The target is the BREX-3 system P-loop-containing protein BrxF from Bacillota.

Target sequence: MGIDCNIKDLGRIWNINNHYPVFSILQVDRIANEFKDFYYIALGEILSSSLLKYGKDDRKDYVIYEMDNIFHNMDSKKLIIDHIDILFNPDYRIDILGYFIQLARNRRIIVIWPGEYVSGTLTYATPEYRNYKKYSIKDYNIICLI

Starting minibinder sequence: SDEELVDRLMKEFVKAAGSPEAVTIATARAFLKKRLAGLEPEERDRVTKLFIAELATNIHLYRALAKQ

In silico complex, binder last:
């Protein structure tokens, strides 16, 4: 069951829910300053570079494979993950919160959310765009940092 | 088809941008305003939304292509 908090309460809430990924509305510069021992990854750049070796129509078949390879090759147990926009491609059909919940089983992760958070709901884009995504946090074991 | 038009316009936009820094939603909207001026309003809106969604989600990929 998802929970939101501000940064002053994050330490306490994360210790209770130590396998929950954090999804941050706060800007990446503030997160990097507060969590200096976390390794920063610009996922969008790295994943995009890996996907360029495939034709456009084939990328949907390799996105999870390439993303798994990126994270398997990382030694750090503490990650700040930025530039996740590419995961919202509707052709890829990724459960974004579900993916990071699984990744968080072995790591402490802070994911920078590129969209918005309103009344218990994380969103990306708006409904008239085909890349629109909506997640009610009550349905996911996550911490939303506001 | 709308998909073929978006693909063609995207290639032209990335080429016209000429650098990663010029690949932005703002420059894309300006590009589309010129290129779609001849379309009916509903078609123009539909194609714009498809283009913008594609660019926004894949912006780092298109910025990488603009370097080449």
């Amino acid at each position: 069951m998802g929970i939101d908090c501000n940064i002053k309460d994050l330490g306490r809430i994360w210790n209770i829910n130590n396998h929950y990924p954090v999804f941050s509305i706060l800007q990446v510069d503030r997160i990097a300053n507060e969590f200096k021992d976390f390794y920063y990854i610009a996922l969008g750049e790295i994943l995009s570079s890996s996907l360029l070796k495939y034709g456009k129509d084939d990328r949907k078949d390799y996105v999870i494979y390439e993303m798994d390879n990126i994270f398997h090759n990382m030694d750090s147990k503490k990650l700040i993950i930025d530039h996740i926009d590419i995961l919202f491609n509707p052709d890829y059909r990724i459960d974004i919160l579900g993916y990071f919940i699984q990744l968080a089983r072995n790591r402490r992760i802070i994911v920078i959310w590129p969209g918005e958070y309103v009344s218990g709901t994380l969103t990306y884009a708006t409904p008239e765009y085909r890349n629109y995504k909506k997640y009610s946090i009550k349905d996911y074991n996550i911490i939303c940092l506001i | 088809s709308d998909e073929e038009l978006v693909d063609r316009l995207m290639k032209e936009f990335v080429k016209a941008a000429g650098s990663p820094e010029a690949v932005t939603i703002a420059t894309a909207r300006a590009f589309l305003k010129k290129r779609l001026a001849g379309l009916e309003p509903e078609e123009r809106d539909r194609v714009t939304k498809l283009f913008i969604a594609e660019l926004a989600t894949n912006i780092h990929l298109y910025r990488a292509l603009a370097k080449q």

All structures and binding effects described here are computed rather than measured.

## Candidate 1: positions 56 and 57

Ala56Thr/Thr57Ser, in the binder's third helix, improves predicted binding and becomes the working design. Both new residues hydrogen-bond to target Asn131, which Ala56 only grazed and Thr57 rested against. Ser57 gives up contact with target Phe88 but keeps the backbone-to-backbone hydrogen bond with Ile86. The new bonds plausibly explain the gain, though neither edit can be credited alone.

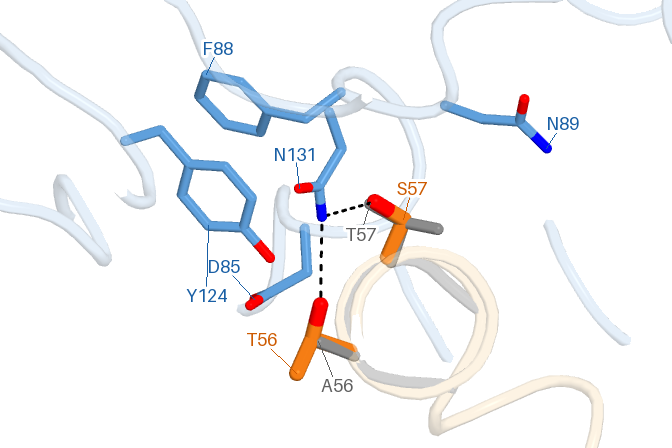
Ala56Thr/Thr57Ser, with old side chains in gray, new ones in orange, and target Asp85, Phe88, Asn89, Tyr124 and Asn131 in blue. Only one of the repeated predictions is pictured each time, with dashes for its possible hydrogen bonds; the text counts only contacts that most of the models share.

## Candidate 2: positions 58, 61 and 64

The calculation strongly disfavors Asn58Lys/Leu61Phe/Ala64Glu, further along the same helix. No reliable pose emerges, so the cause is uncertain. The edits put at risk Asn58's hydrogen bond to target Asn89 and Leu61's packing against target Leu52 and Arg59.

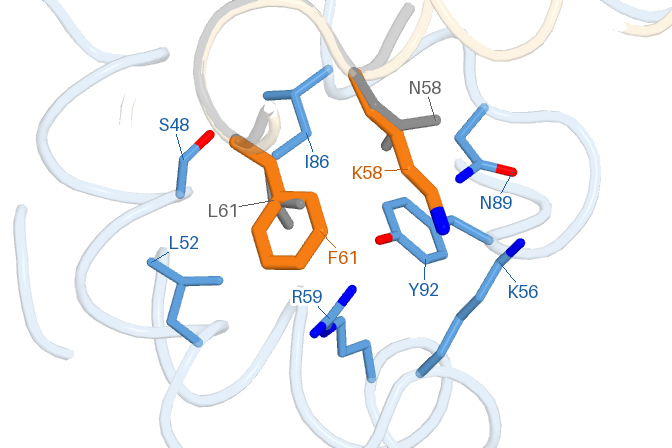
Asn58Lys and Leu61Phe laid onto the earlier pose, near target Leu52, Arg59 and Asn89.

## Candidate 3: positions 50 and 53

Leu50Tyr/Ala53Met, also in helix 3, is predicted to bind much worse. Tyr50, like leucine, only brushes target Arg130. Met53 still lies against target Tyr129 and Asn131 but loses the backbone hydrogen bond to Asn131. Binder Lys49, Ile52 and Thr56 also lose contacts, suggesting that the longer side chain unseats this stretch.

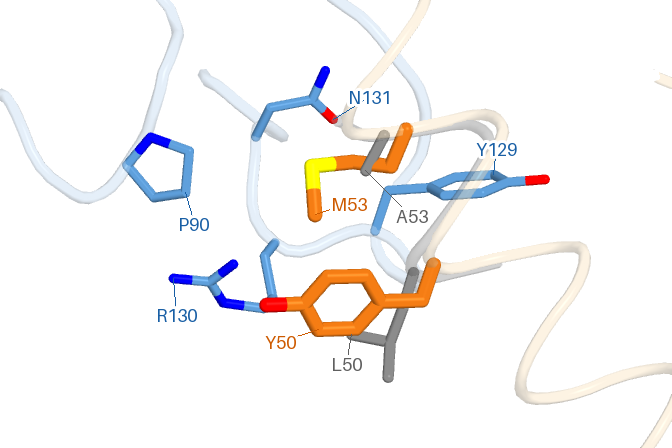
Leu50Tyr/Ala53Met beside target Pro90, Tyr129, Arg130 and Asn131.

## Candidate 4: positions 7, 50 and 53

Predicted binding is greatly reduced by Asp7Glu/Leu50Tyr/Ala53Arg. In the working design, Asp7 in helix 1 forms a salt bridge with target Lys56, and Ala53 sits against target Tyr129 and Asn131. Arginine may not fit there, but the candidate's placement is too uncertain to tell.

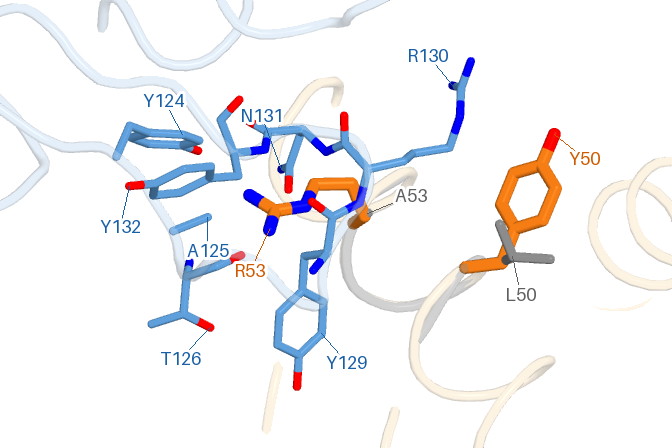
Leu50Tyr and Ala53Arg superimposed on the earlier pose, near target Tyr129, Arg130 and Asn131.

## Candidate 5: positions 7, 50 and 53 revisited

With Asp7Glu/Leu50Thr/Ala53Trp, the modelled interface deteriorates sharply. Glu7 keeps the negative charge yet loses the salt bridge to target Lys56, and Thr50 makes no lasting contact. Trp53 extends its packing to target Pro90 and Arg130 but forfeits the backbone bond to Asn131. The broader surface apparently cannot replace the lost polar interactions.

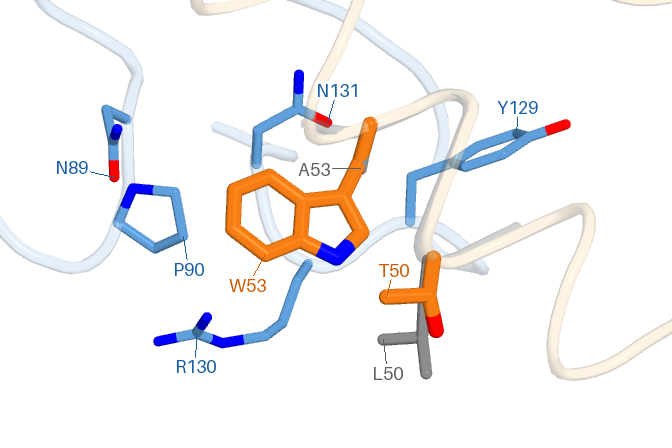
Leu50Thr and Ala53Trp with target Pro90, Tyr129, Arg130 and Asn131.

## Candidate 6: positions 50 and 57

Leu50Ile/Ser57Leu is heavily disfavored by the calculation. Ile50 has no stable partner. Leu57 adds packing against target Phe88 and Tyr124 but has no hydroxyl to bond with Asn131. Binder Lys49, Ile52 and Ala53 lose interactions too, as though the extra bulk displaces the helix.

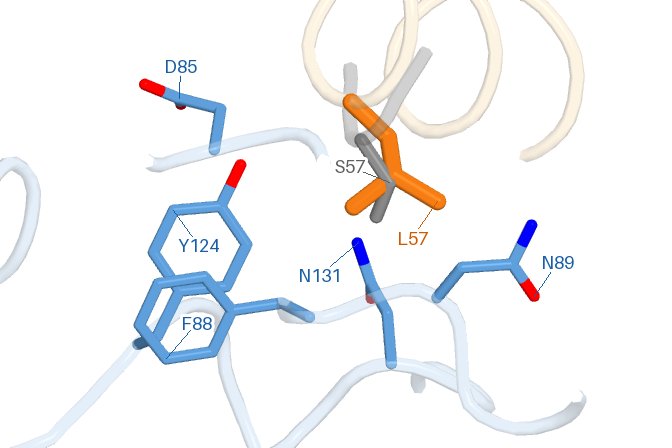
Ser57Leu among target Phe88, Asn89, Tyr124 and Asn131.

## Candidate 7: positions 43, 54 and 60

Glu43Gln/Glu54Asp/His60Tyr, all in helix 3, is predicted to bind better, and the edits join the working design. Position 43 has no consistent contact before or after, and the shorter Asp54 preserves a salt bridge to target Lys56. Tyr60 covers target Gly44, Glu45 and His83 as histidine did, and restores a hydrogen bond to His83 present at the start but absent after candidate 1. That bond is a plausible source of the gain, although the edit is not isolated.

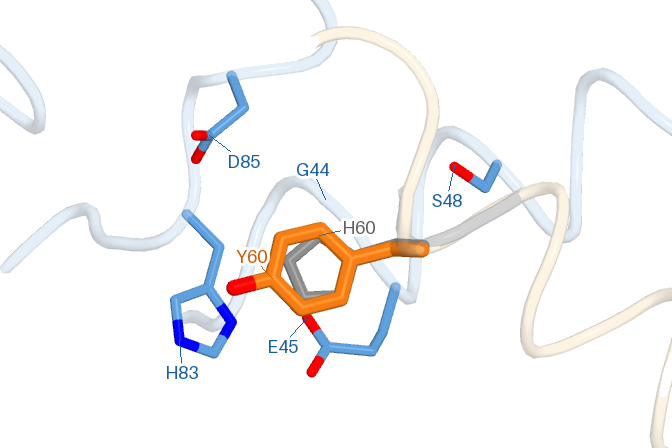
His60Tyr next to target Gly44, Glu45 and His83.

## Candidate 8: positions 64 and 68

Ala64Leu/Gln68Ile, at the binder's C-terminal end, leaves predicted binding essentially unchanged and is not kept. Both original residues skim target Leu52. Leu64 settles against target Ser48, Ser49 and Leu52, while Ile68, beyond the helix, makes no persistent contact. The added packing brings no evident net benefit.

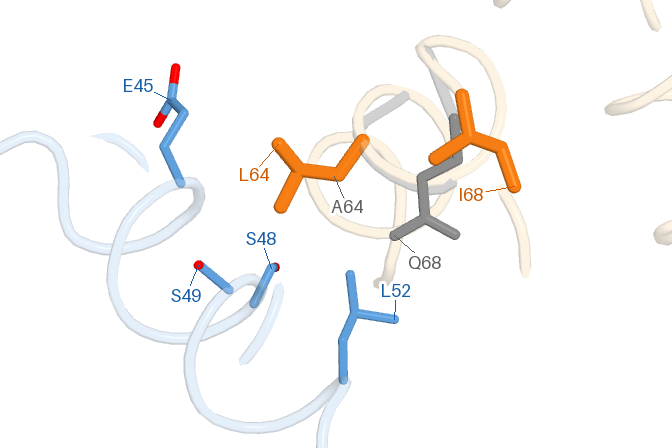
Ala64Leu/Gln68Ile with target Ser48, Ser49 and Leu52.

## Candidate 9: positions 7, 53 and 65

The modelled interface deteriorates greatly with Asp7Gln/Ala53Ser/Leu65Tyr. Ser53 adds hydrogen bonds to target Asn131, and Tyr65 bonds to target Arg59 while staying against Leu52. Neutral Gln7, however, cannot form the salt bridge with target Lys56. That loss, or the cost of burying new hydroxyls, may outweigh the added bonds.

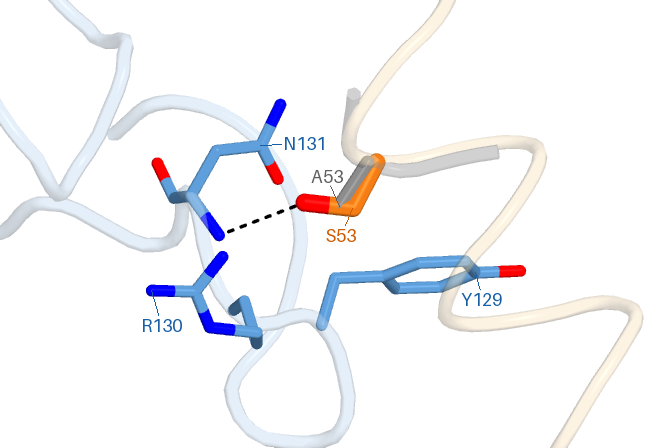
Ala53Ser beside target Tyr129, Arg130 and Asn131.

## Candidate 10: positions 53, 57 and 61

Ala53Glu/Ser57Tyr/Leu61Lys is predicted to bind far worse. The complex cannot be modelled with confidence, so new contacts offer no explanation. Enlarging both small residues beside target Asn131 could cause crowding, and lysine brings charge to a site bordered by target Leu52 and the like-charged Arg59.

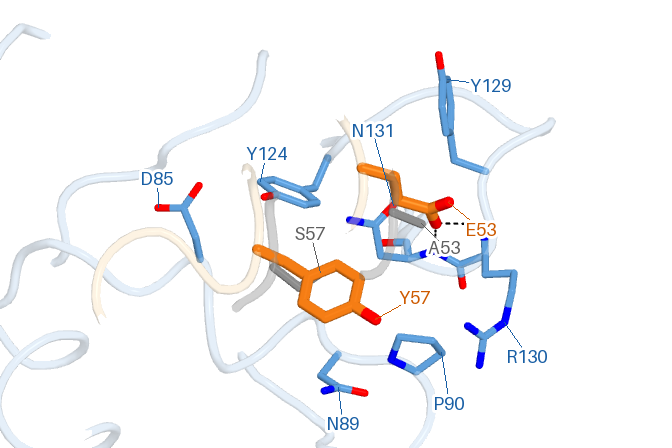
Ala53Glu and Ser57Tyr near target Asn89, Tyr129 and Asn131.

## Candidate 11: positions 50 and 56

Leu50Tyr/Thr56Tyr reduces predicted binding. Tyr50 now leans on target Arg130, and Tyr56 trades threonine's hydrogen bond to target Asn131 for packing against Tyr124. Binder Arg29 also loses its bond to target Tyr129. Aromatic contact seems a poor exchange for the polar pairing at Asn131.

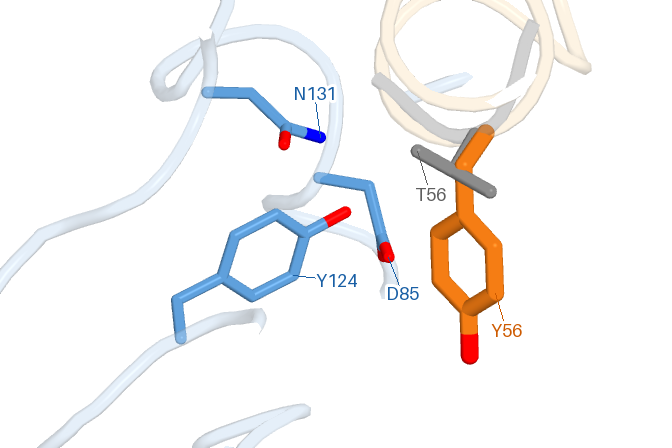
Thr56Tyr with target Asp85, Tyr124 and Asn131.

## Candidate 12: positions 61 and 65

Predicted binding is about the same with Leu61Phe/Leu65Ile, so the working design stands. Phe61 retains leucine's contacts and also reaches target Leu51, whereas Ile65 largely withdraws from target Leu52. Position 61 appears to tolerate a larger hydrophobic residue, which suggests that phenylalanine alone does not explain candidate 2.

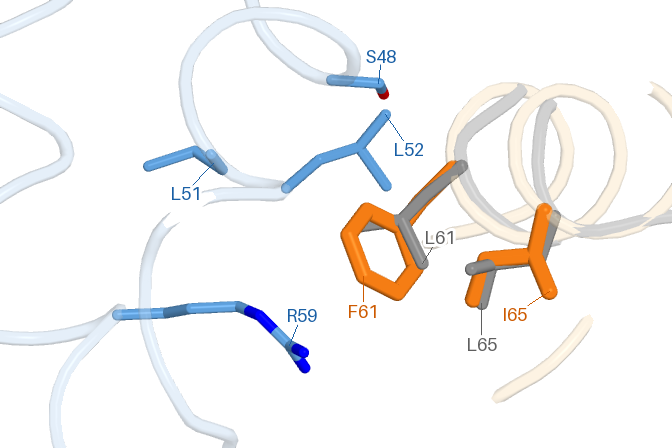
Leu61Phe/Leu65Ile beside target Ser48, Leu51, Leu52 and Arg59.

## Candidate 13: positions 49 and 61

The calculation disfavors Lys49Asp/Leu61Glu, both in helix 3. Asp49 keeps lysine's contact with target Tyr129 but loses that with the acidic Glu128. Glu61 gains a salt bridge to target Arg59 at the expense of leucine's packing and backbone bond to Ser48. Binder Tyr60 picks up target Asp85, but binder Leu65 leaves target Leu52. Nonpolar cover around Leu52 probably matters more than the new charge pair.

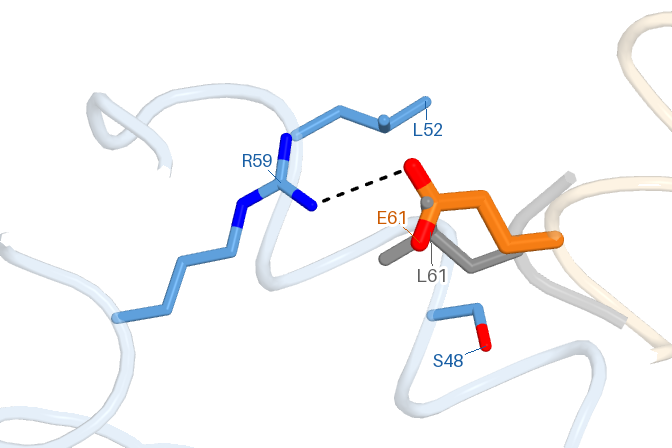
Leu61Glu with target Ser48, Leu52 and Arg59.

## Candidate 14: positions 56 and 61

Thr56Trp/Leu61Asp sharply reduces predicted binding. No dependable binding mode is found. Removing both the hydroxyl that bonds to target Asn131 and the hydrophobic side chain against target Leu52 may be responsible.

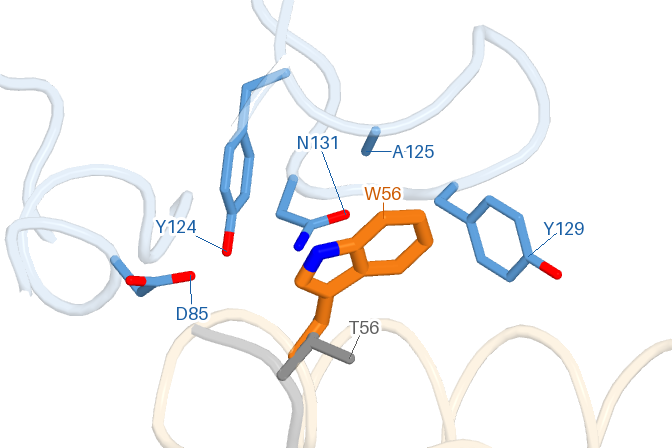
Thr56Trp near target Tyr124, Tyr129 and Asn131.

## Candidate 15: positions 29 and 49

Arg29Val/Lys49Leu is roughly neutral in the calculation and is not carried forward. Val29, in helix 2, loses arginine's hydrogen bond to target Tyr129, while Leu49 lies against target Glu128 and Tyr129 as lysine did. Unless the effects cancel, both that bond and the charge at position 49 appear dispensable.

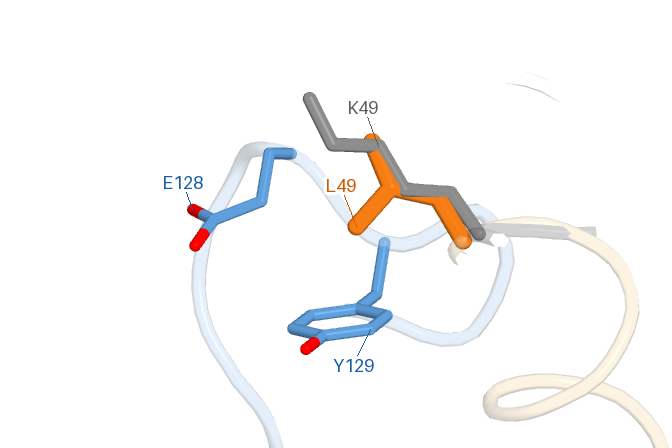
Lys49Leu alongside target Glu128 and Tyr129.

## Candidate 16: positions 57 and 60

Ser57Phe/Tyr60Asn is predicted to bind much worse. Phe57 keeps the backbone bond to target Ile86 and reaches Phe88 and Pro90, but binder residues 53, 56 and 57 all lose their hydrogen bonds to target Asn131. Binder Asn58 likewise loses its bond to target Asn89, and the shorter Asn60 no longer engages target His83. Both crowding at 57 and loss of the ring at 60 may contribute.

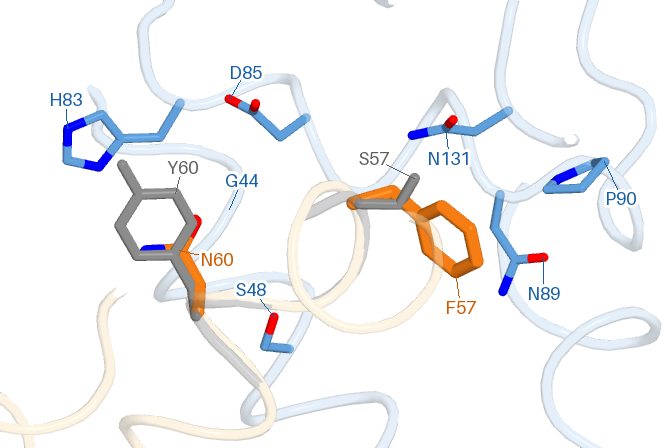
Ser57Phe/Tyr60Asn with target Gly44, His83, Asn89 and Asn131.

## The final design and what the predictions favor

Candidate 7 is the best design overall, carrying Glu43Gln/Glu54Asp/Ala56Thr/Thr57Ser/His60Tyr. It is predicted to bind far better than the starting design, and its interface is modelled with confidence.

Final sequence: SDEELVDRLMKEFVKAAGSPEAVTIATARAFLKKRLAGLEPEQRDRVTKLFIADLTSNIYLYRALAKQ

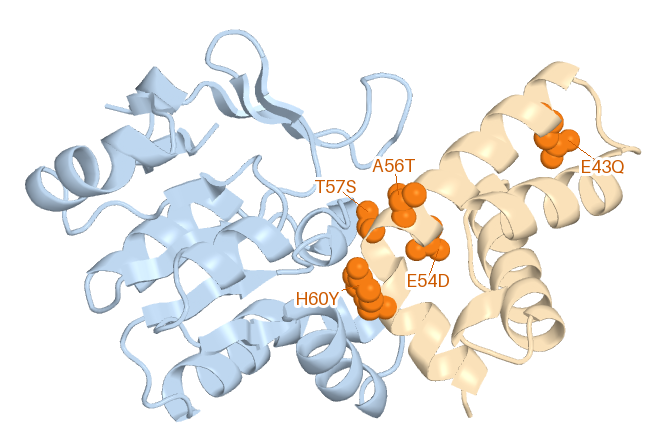
The final complex, with the target in pale blue, the binder in pale orange and side chains that differ from the start as orange spheres.

The predictions favor a binder whose third helix presents small residues around target Asn131: alanine at 53, and hydrogen-bonding threonine and serine at 56 and 57. Beside them, the backbone of 57 bonds to target Ile86, and binder Asn58 to target Asn89. They also favor tyrosine at 60 against target His83, leucine or phenylalanine at 61 and leucine at 65 over target Leu52, and aspartates at 7 and 54 paired with target Lys56. Binder residues 49 and 52 supply packing against target Tyr129, with lysine or leucine acceptable at 49.

The calculations argue against enlarging 53, placing bulky residues at 56 or 57, putting charge at 61 and replacing Asp7. These preferences are inferred from combined edits, but a pattern recurs: extra contacts do not improve predicted binding when they come at the cost of the hydrogen bonds around target Asn131 or the hydrophobic cover of target Leu52.